Scientist: The target is a stress responsive protein from Eubacteriales, possibly just one domain of it: MIKHVVCQKFADKQDAQQAAEMLRALVGVIPSLKSMEVGIDFLGSERSYDLVLIAEFENEEGLHAYDAHPAHGEVRKFIRAHRTGTVSVDFYC

The starting antibody Fv is: VH: EVQLVESGGDLVKPGGSLKLSCAASGFTFSSHWMSWVRQTPDKRLEWVATILRTGSYGYYPDTVKGRFTISRDNAKNTLYLQMSSLKSEDTAMYYCTRSIRTGRNYGGAMDYWGQGTSVTVSS VL: NIMMTQSPSSLAVSAGEKVTMNCKSSQSLINYGKGKYSLAWYQQKPGQSPKLLIYWASTRASGVPDRFTGSGSGTDFTLTISSVQTEDLAVYYCHQYLYFFSNTFGGGTKLEIK

Colleague: All structures and effects on binding here are computed predictions, not measurements.

Scientist: Numbering each chain sequentially, VL Leu98 in CDR-L3 only grazes the target's Val29. What does VL p.Leu98Ala do to the strength of the complex?

Colleague: It is predicted to weaken it greatly, leaving no reliable binding pose. So faint a contact hardly explains that; perhaps the side chain's bulk supports the loop.

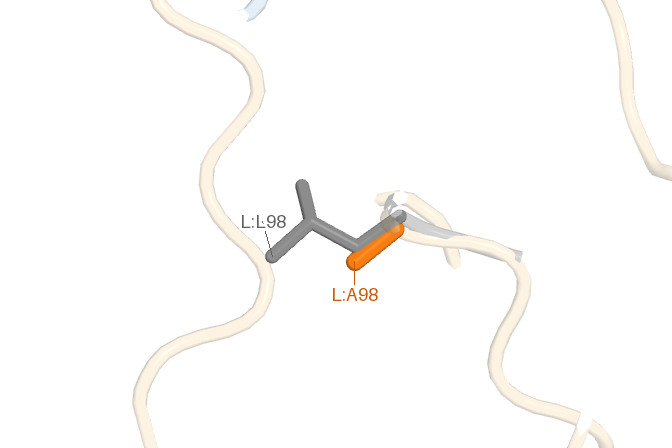
VL p.Leu98Ala overlaid on the earlier pose, with the old side chain gray, the new one orange, and no target residue (blue in the close-ups) near enough to draw. Each close-up shows one of several predicted models, with close polar atoms joined by dashes; only those that persist from model to model count as bonds in the text.

Scientist: VH Leu52 in CDR-H2 rests against the target's Glu21, and VL Phe101 in CDR-L3 against its Ala71 and Glu74. Good or bad for binding: VH p.Leu52Phe/VL p.Phe101Gly?

Colleague: Very bad, by prediction, with no dependable pose. One change may crowd the interface while the other strips away a packing ring, but their effects can't be separated.

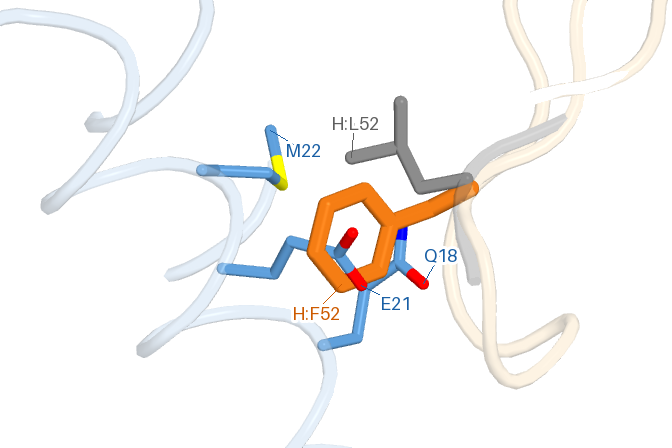
VH p.Leu52Phe overlaid on the earlier pose, with the target's Gln18, Glu21 and Met22.

Scientist: VL Phe100 in CDR-L3 lies against Met22 and Val75, on two target helices. What happens to binding in the VL p.Phe100Ile candidate?

Colleague: It likely drops steeply, and the antibody's placement becomes uncertain. Isoleucine is hydrophobic too, but its short, branched shape probably can't bridge the helices as a flat ring does.

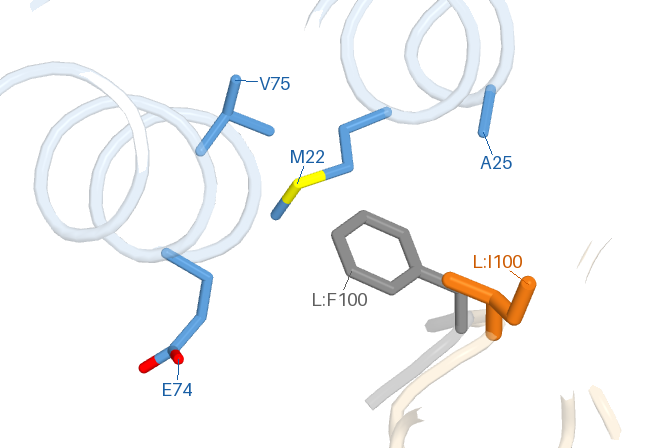
VL p.Phe100Ile with the target's Met22, Ala25, Glu74 and Val75.

Scientist: VH Thr102 in CDR-H3 has no consistent contact with the target. Does VH p.Thr102Glu raise, lower or preserve binding?

Colleague: It lowers predicted binding drastically, and no convincing pose remains. The contacts offer no explanation, though a longer, charged side chain might disturb the loop.

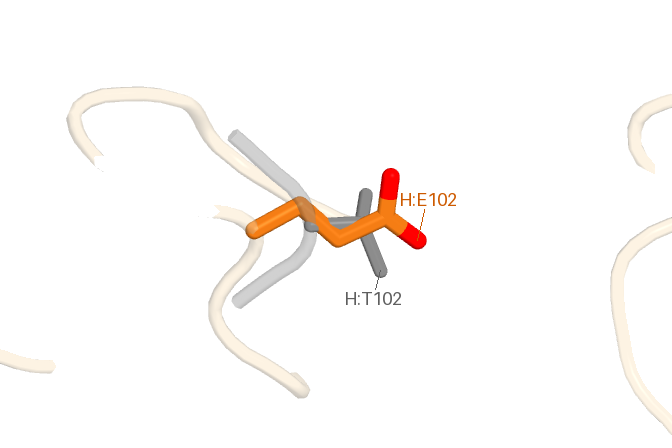
VH p.Thr102Glu overlaid on the earlier pose, with no target residue near enough to draw.

Scientist: VH Arg53 in CDR-H2 holds the target's Glu21 through a salt bridge, packing and a backbone hydrogen bond. Does VH p.Arg53Pro improve recognition?

Colleague: No, modelled recognition is far worse, without a credible pose. Proline has neither a positive charge nor a backbone NH, so it probably gives up the hold on Glu21.

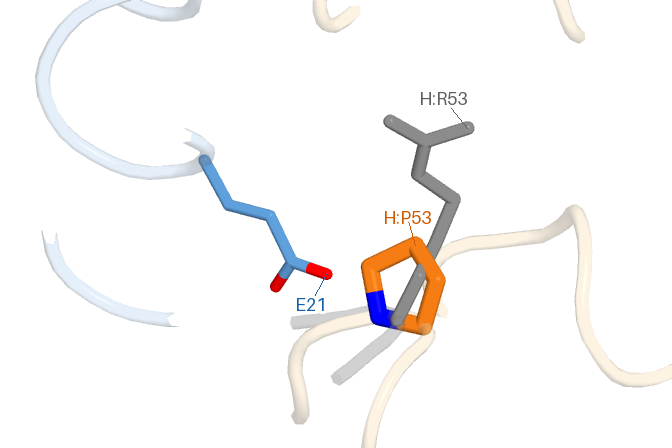
VH p.Arg53Pro with the target's Glu21.

Scientist: Back to VH Leu52, which sits against the target's Glu21. How is binding affected by VH p.Leu52Met?

Colleague: Very negatively, in the prediction, and the pose is again unresolved. Even this mild swap is costly alone, which suggests that leucine's compact, forked shape matters. The starting design is still the running best.

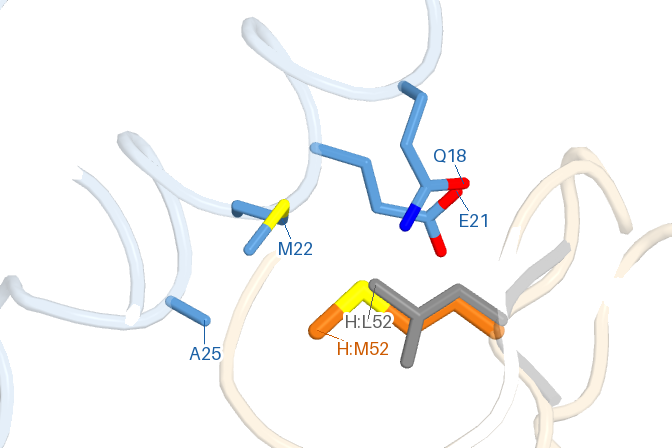
VH p.Leu52Met with the target's Gln18, Glu21, Met22 and Ala25.

Scientist: VH Asn105 in CDR-H3 makes no lasting target contact, and VL Gly33 in CDR-L1 just brushes the target's Gly28. What does VH p.Asn105Gly/VL p.Gly33Ala do to the complex?

Colleague: It is expected to strengthen it, and this candidate becomes the running best. VH Gly105 lightly touches the target's Arg24 and Ala25, while VL Ala33 packs against its Val27. Glycine may let one loop approach the helix as the added methyl gives the other a nonpolar contact, but neither can be credited alone.

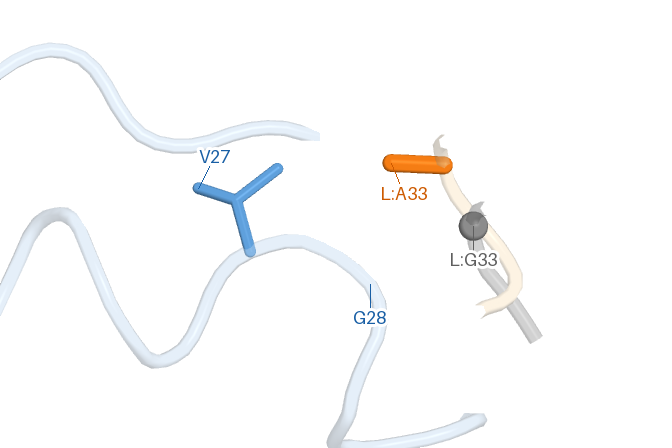
VL p.Gly33Ala with the target's Val27 and Gly28.

Scientist: VH Tyr57 in CDR-H2 leans on the target's Phe78, and VL Tyr99 in CDR-L3 covers its Val29, His69 and Ala71. Good or bad: VH p.Tyr57Asn/VL p.Tyr99His?

Colleague: Bad for predicted binding. VH Asn57 still meets Phe78, but VL His99 keeps only Val29. The smaller ring's shorter reach may be responsible, although the VH change could contribute.

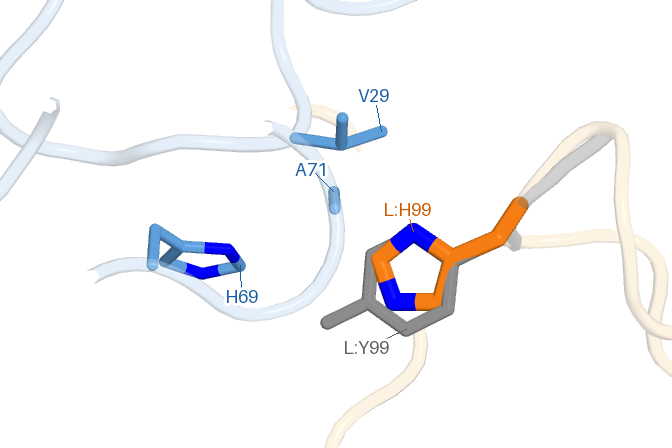
VL p.Tyr99His with the target's Val29, His69 and Ala71.

Scientist: VH Thr54 in CDR-H2 packs against the target's Gln17 and Gln18, hydrogen-bonds to Gln18, and makes a backbone hydrogen bond with Glu21. What happens to binding with VH p.Thr54Val?

Colleague: It likely goes up, and the change joins the running best. Valine keeps the packing and the backbone bond. The hydroxyl's bond to Gln18 goes, but VH Ser56 gains a backbone hydrogen bond with that residue. Threonine's branched shape seems to matter more here than its polarity.

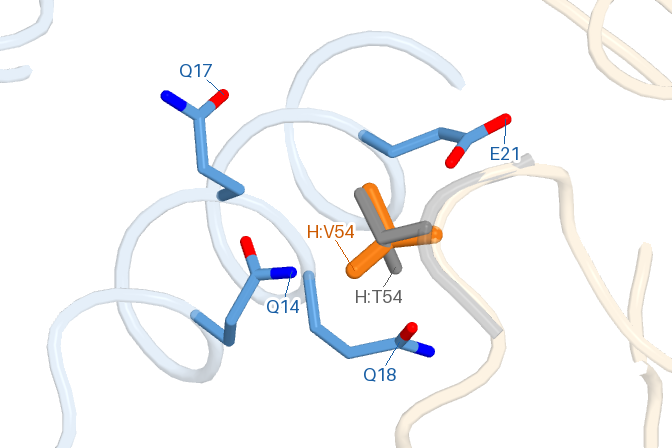
VH p.Thr54Val with the target's Gln14, Gln17, Gln18 and Glu21.

Scientist: VL Phe100 now nestles among the target's Met22, Ala25, Glu74 and Val75. Does VL p.Phe100Met raise, lower or preserve binding?

Colleague: It lowers it, as modelled. Methionine retains only Ala25. VH Tyr59 also loses the target's Met22 and VL Tyr99 its Ala71, while VH Leu52 and Tyr57 gain contacts with its Gln18. A flexible chain apparently fills this space less well than the ring, letting the interface shift.

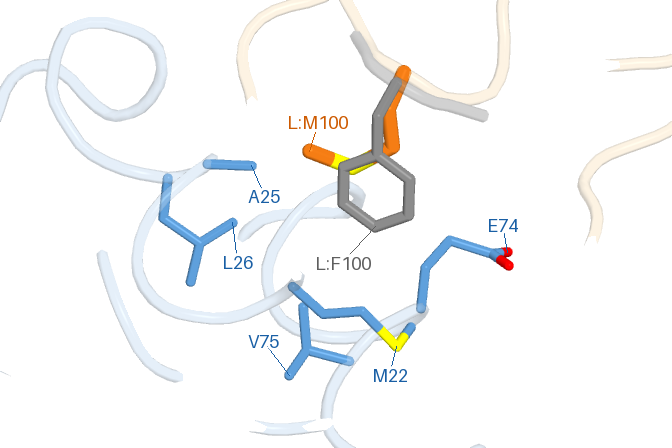
VL p.Phe100Met with the target's Met22, Ala25, Leu26, Glu74 and Val75.

Scientist: VL Tyr99 still spans the target's Val29, His69 and Ala71. Does VL p.Tyr99Lys improve recognition?

Colleague: No, predicted recognition deteriorates badly, with no trustworthy pose. Lysine offers a thin, charged chain to a largely nonpolar patch. As with histidine, losing the broad ring is a plausible cause.

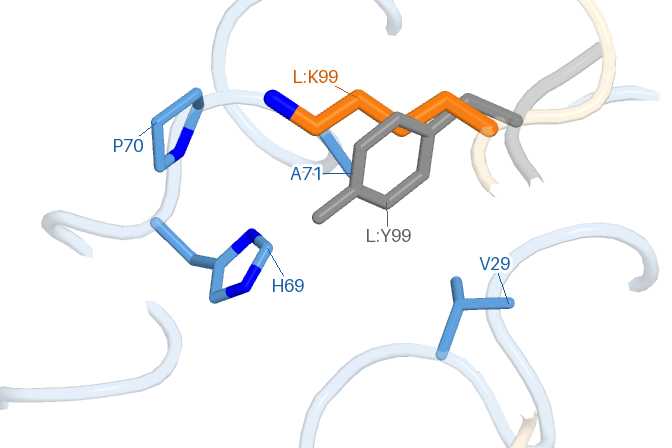
VL p.Tyr99Lys overlaid on the earlier pose, with the target's Val29, His69, Pro70 and Ala71.

Scientist: How is binding affected by VL p.Phe100Tyr, at the ring lying among the target's Met22, Ala25, Glu74 and Val75?

Colleague: It is predicted to suffer severely, and no clear pose emerges. Tyrosine adds only a hydroxyl, so the site may lack room or a hydrogen-bond partner for it. Being aromatic isn't enough.

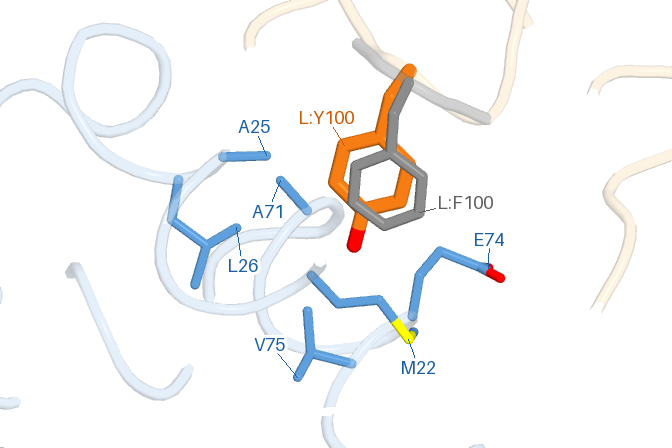
VL p.Phe100Tyr with the target's Met22, Ala25, Leu26, Ala71, Glu74 and Val75.

Scientist: With that ring making the same contacts, what does VL p.Phe100Ile do to the complex in the current running best?

Colleague: It weakens the modelled complex sharply, again leaving the pose undetermined. The changes kept elsewhere don't compensate for what seems to be the same mismatch in shape.

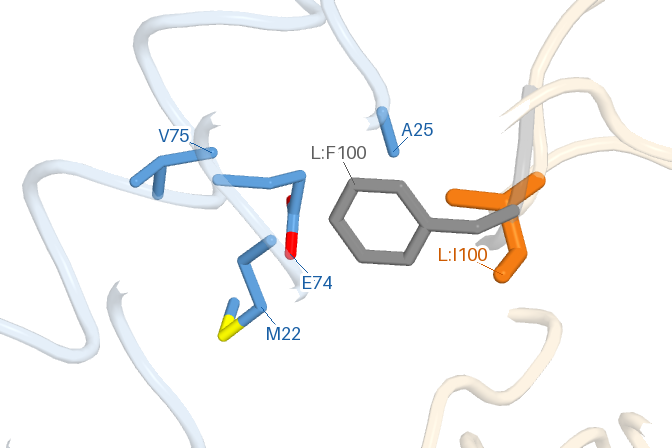
VL p.Phe100Ile with the target's Met22, Ala25, Glu74 and Val75.

Scientist: VH Arg104 in CDR-H3 sits near another positive charge, the target's Arg24. Good or bad for binding: VH p.Arg104Ile?

Colleague: Neither, by prediction, so the running best keeps arginine. Isoleucine removes the like-charge pairing but finds no steady contact of its own. Any repulsion was probably mild.

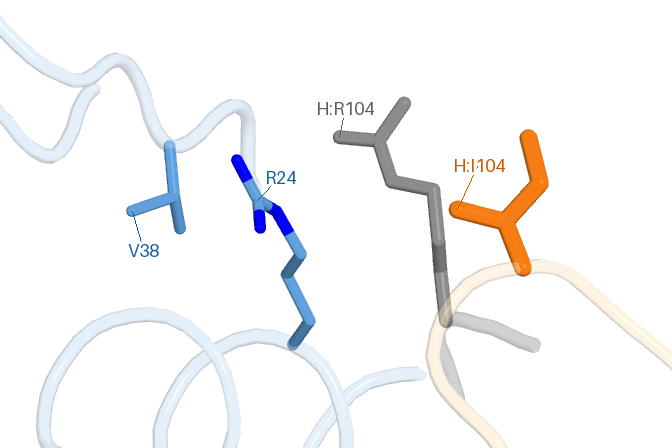
VH p.Arg104Ile with the target's Arg24 and Val38.

Scientist: VH Arg53 retains its salt bridge, packing and backbone hydrogen bond with the target's Glu21. What happens to binding with VH p.Arg53Asp?

Colleague: It likely falls a long way, with no reliable pose. Aspartate would put a negative charge beside Glu21. Unlike proline, it keeps the backbone NH, so the two results together point to arginine's long, positive side chain.

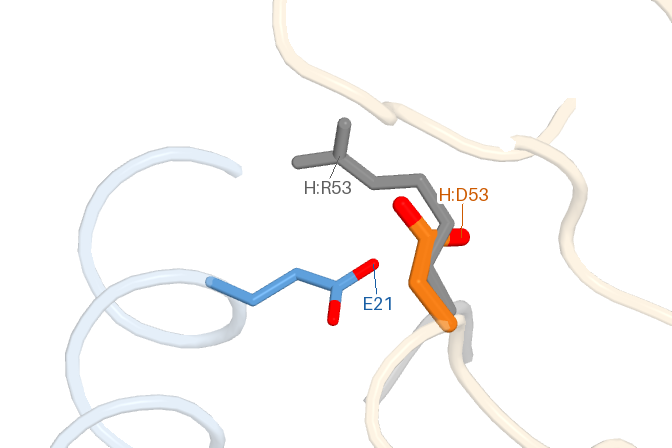
VH p.Arg53Asp with the target's Glu21.

Scientist: VL Leu98 still only skims the target's Val29. Does VL p.Leu98Tyr raise, lower or preserve binding?

Colleague: It raises predicted binding, and the change is kept. Tyrosine packs against Val29, and VH Trp33 gains packing against the target's Glu21. Given the result with alanine, this position seems to reward bulk, which may both reach the target and brace the loop.

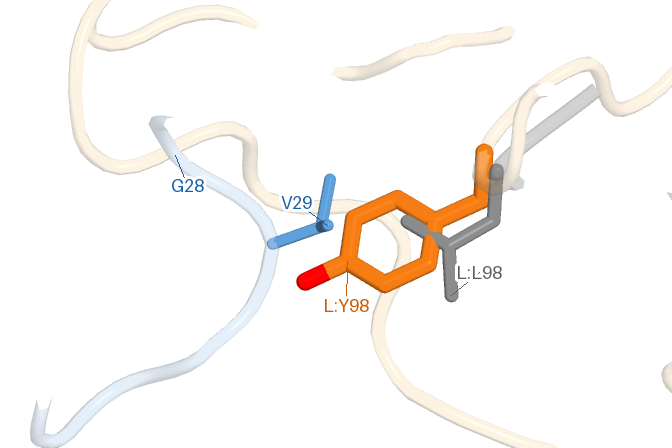
VL p.Leu98Tyr with the target's Gly28 and Val29.

Scientist: Which design is best overall?

Colleague: The one carrying VH p.Thr54Val/p.Asn105Gly and VL p.Gly33Ala/p.Leu98Tyr. It is predicted to bind far better than the starting design, though confidence in its interface is only moderate.

Its sequences are: VH: EVQLVESGGDLVKPGGSLKLSCAASGFTFSSHWMSWVRQTPDKRLEWVATILRVGSYGYYPDTVKGRFTISRDNAKNTLYLQMSSLKSEDTAMYYCTRSIRTGRGYGGAMDYWGQGTSVTVSS VL: NIMMTQSPSSLAVSAGEKVTMNCKSSQSLINYAKGKYSLAWYQQKPGQSPKLLIYWASTRASGVPDRFTGSGSGTDFTLTISSVQTEDLAVYYCHQYYYFFSNTFGGGTKLEIK

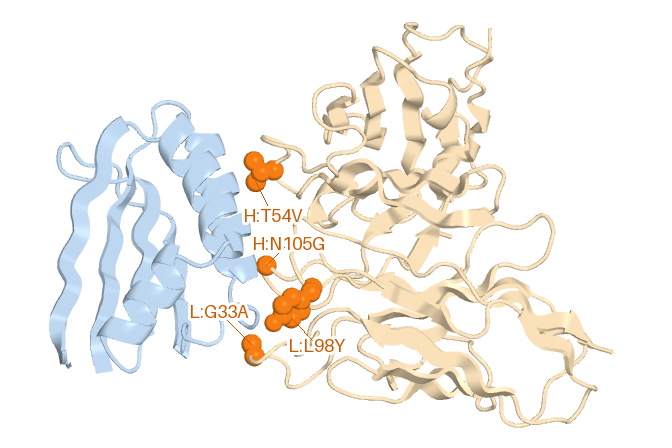
The whole final complex, with the target pale blue, the binder pale orange, and side chains that differ from the start as orange spheres.

Scientist: So what does this target want from a binder?

Colleague: At the target's Glu21, the predictions favor a salt bridge from VH Arg53, with VH Leu52 packed alongside and VH Trp33 supplying a hydrogen bond. Against its Gln17 and Gln18, they prefer nonpolar valine to threonine at VH 54.

They also favor a run of aromatic rings in CDR-L3: VL Tyr98 on the target's Val29, VL Tyr99 across its Val29, His69 and Ala71, and VL Phe100 between its Met22 and Val75. VL Phe101 covers its Ala71 and Glu74, but is never changed alone. Small residues, favored as a pair, complete the fit: VL Ala33 against the target's Val27, and VH Gly105, which in the final design forms a backbone-to-backbone hydrogen bond with its Ala25.

The predictions argue against proline or aspartate at VH 53, lysine at VL 99, and even close substitutes for VH Leu52 or VL Phe100. They also disfavor alanine at VL 98 and glutamate at VH 102, so a residue with little target contact is not necessarily free to change.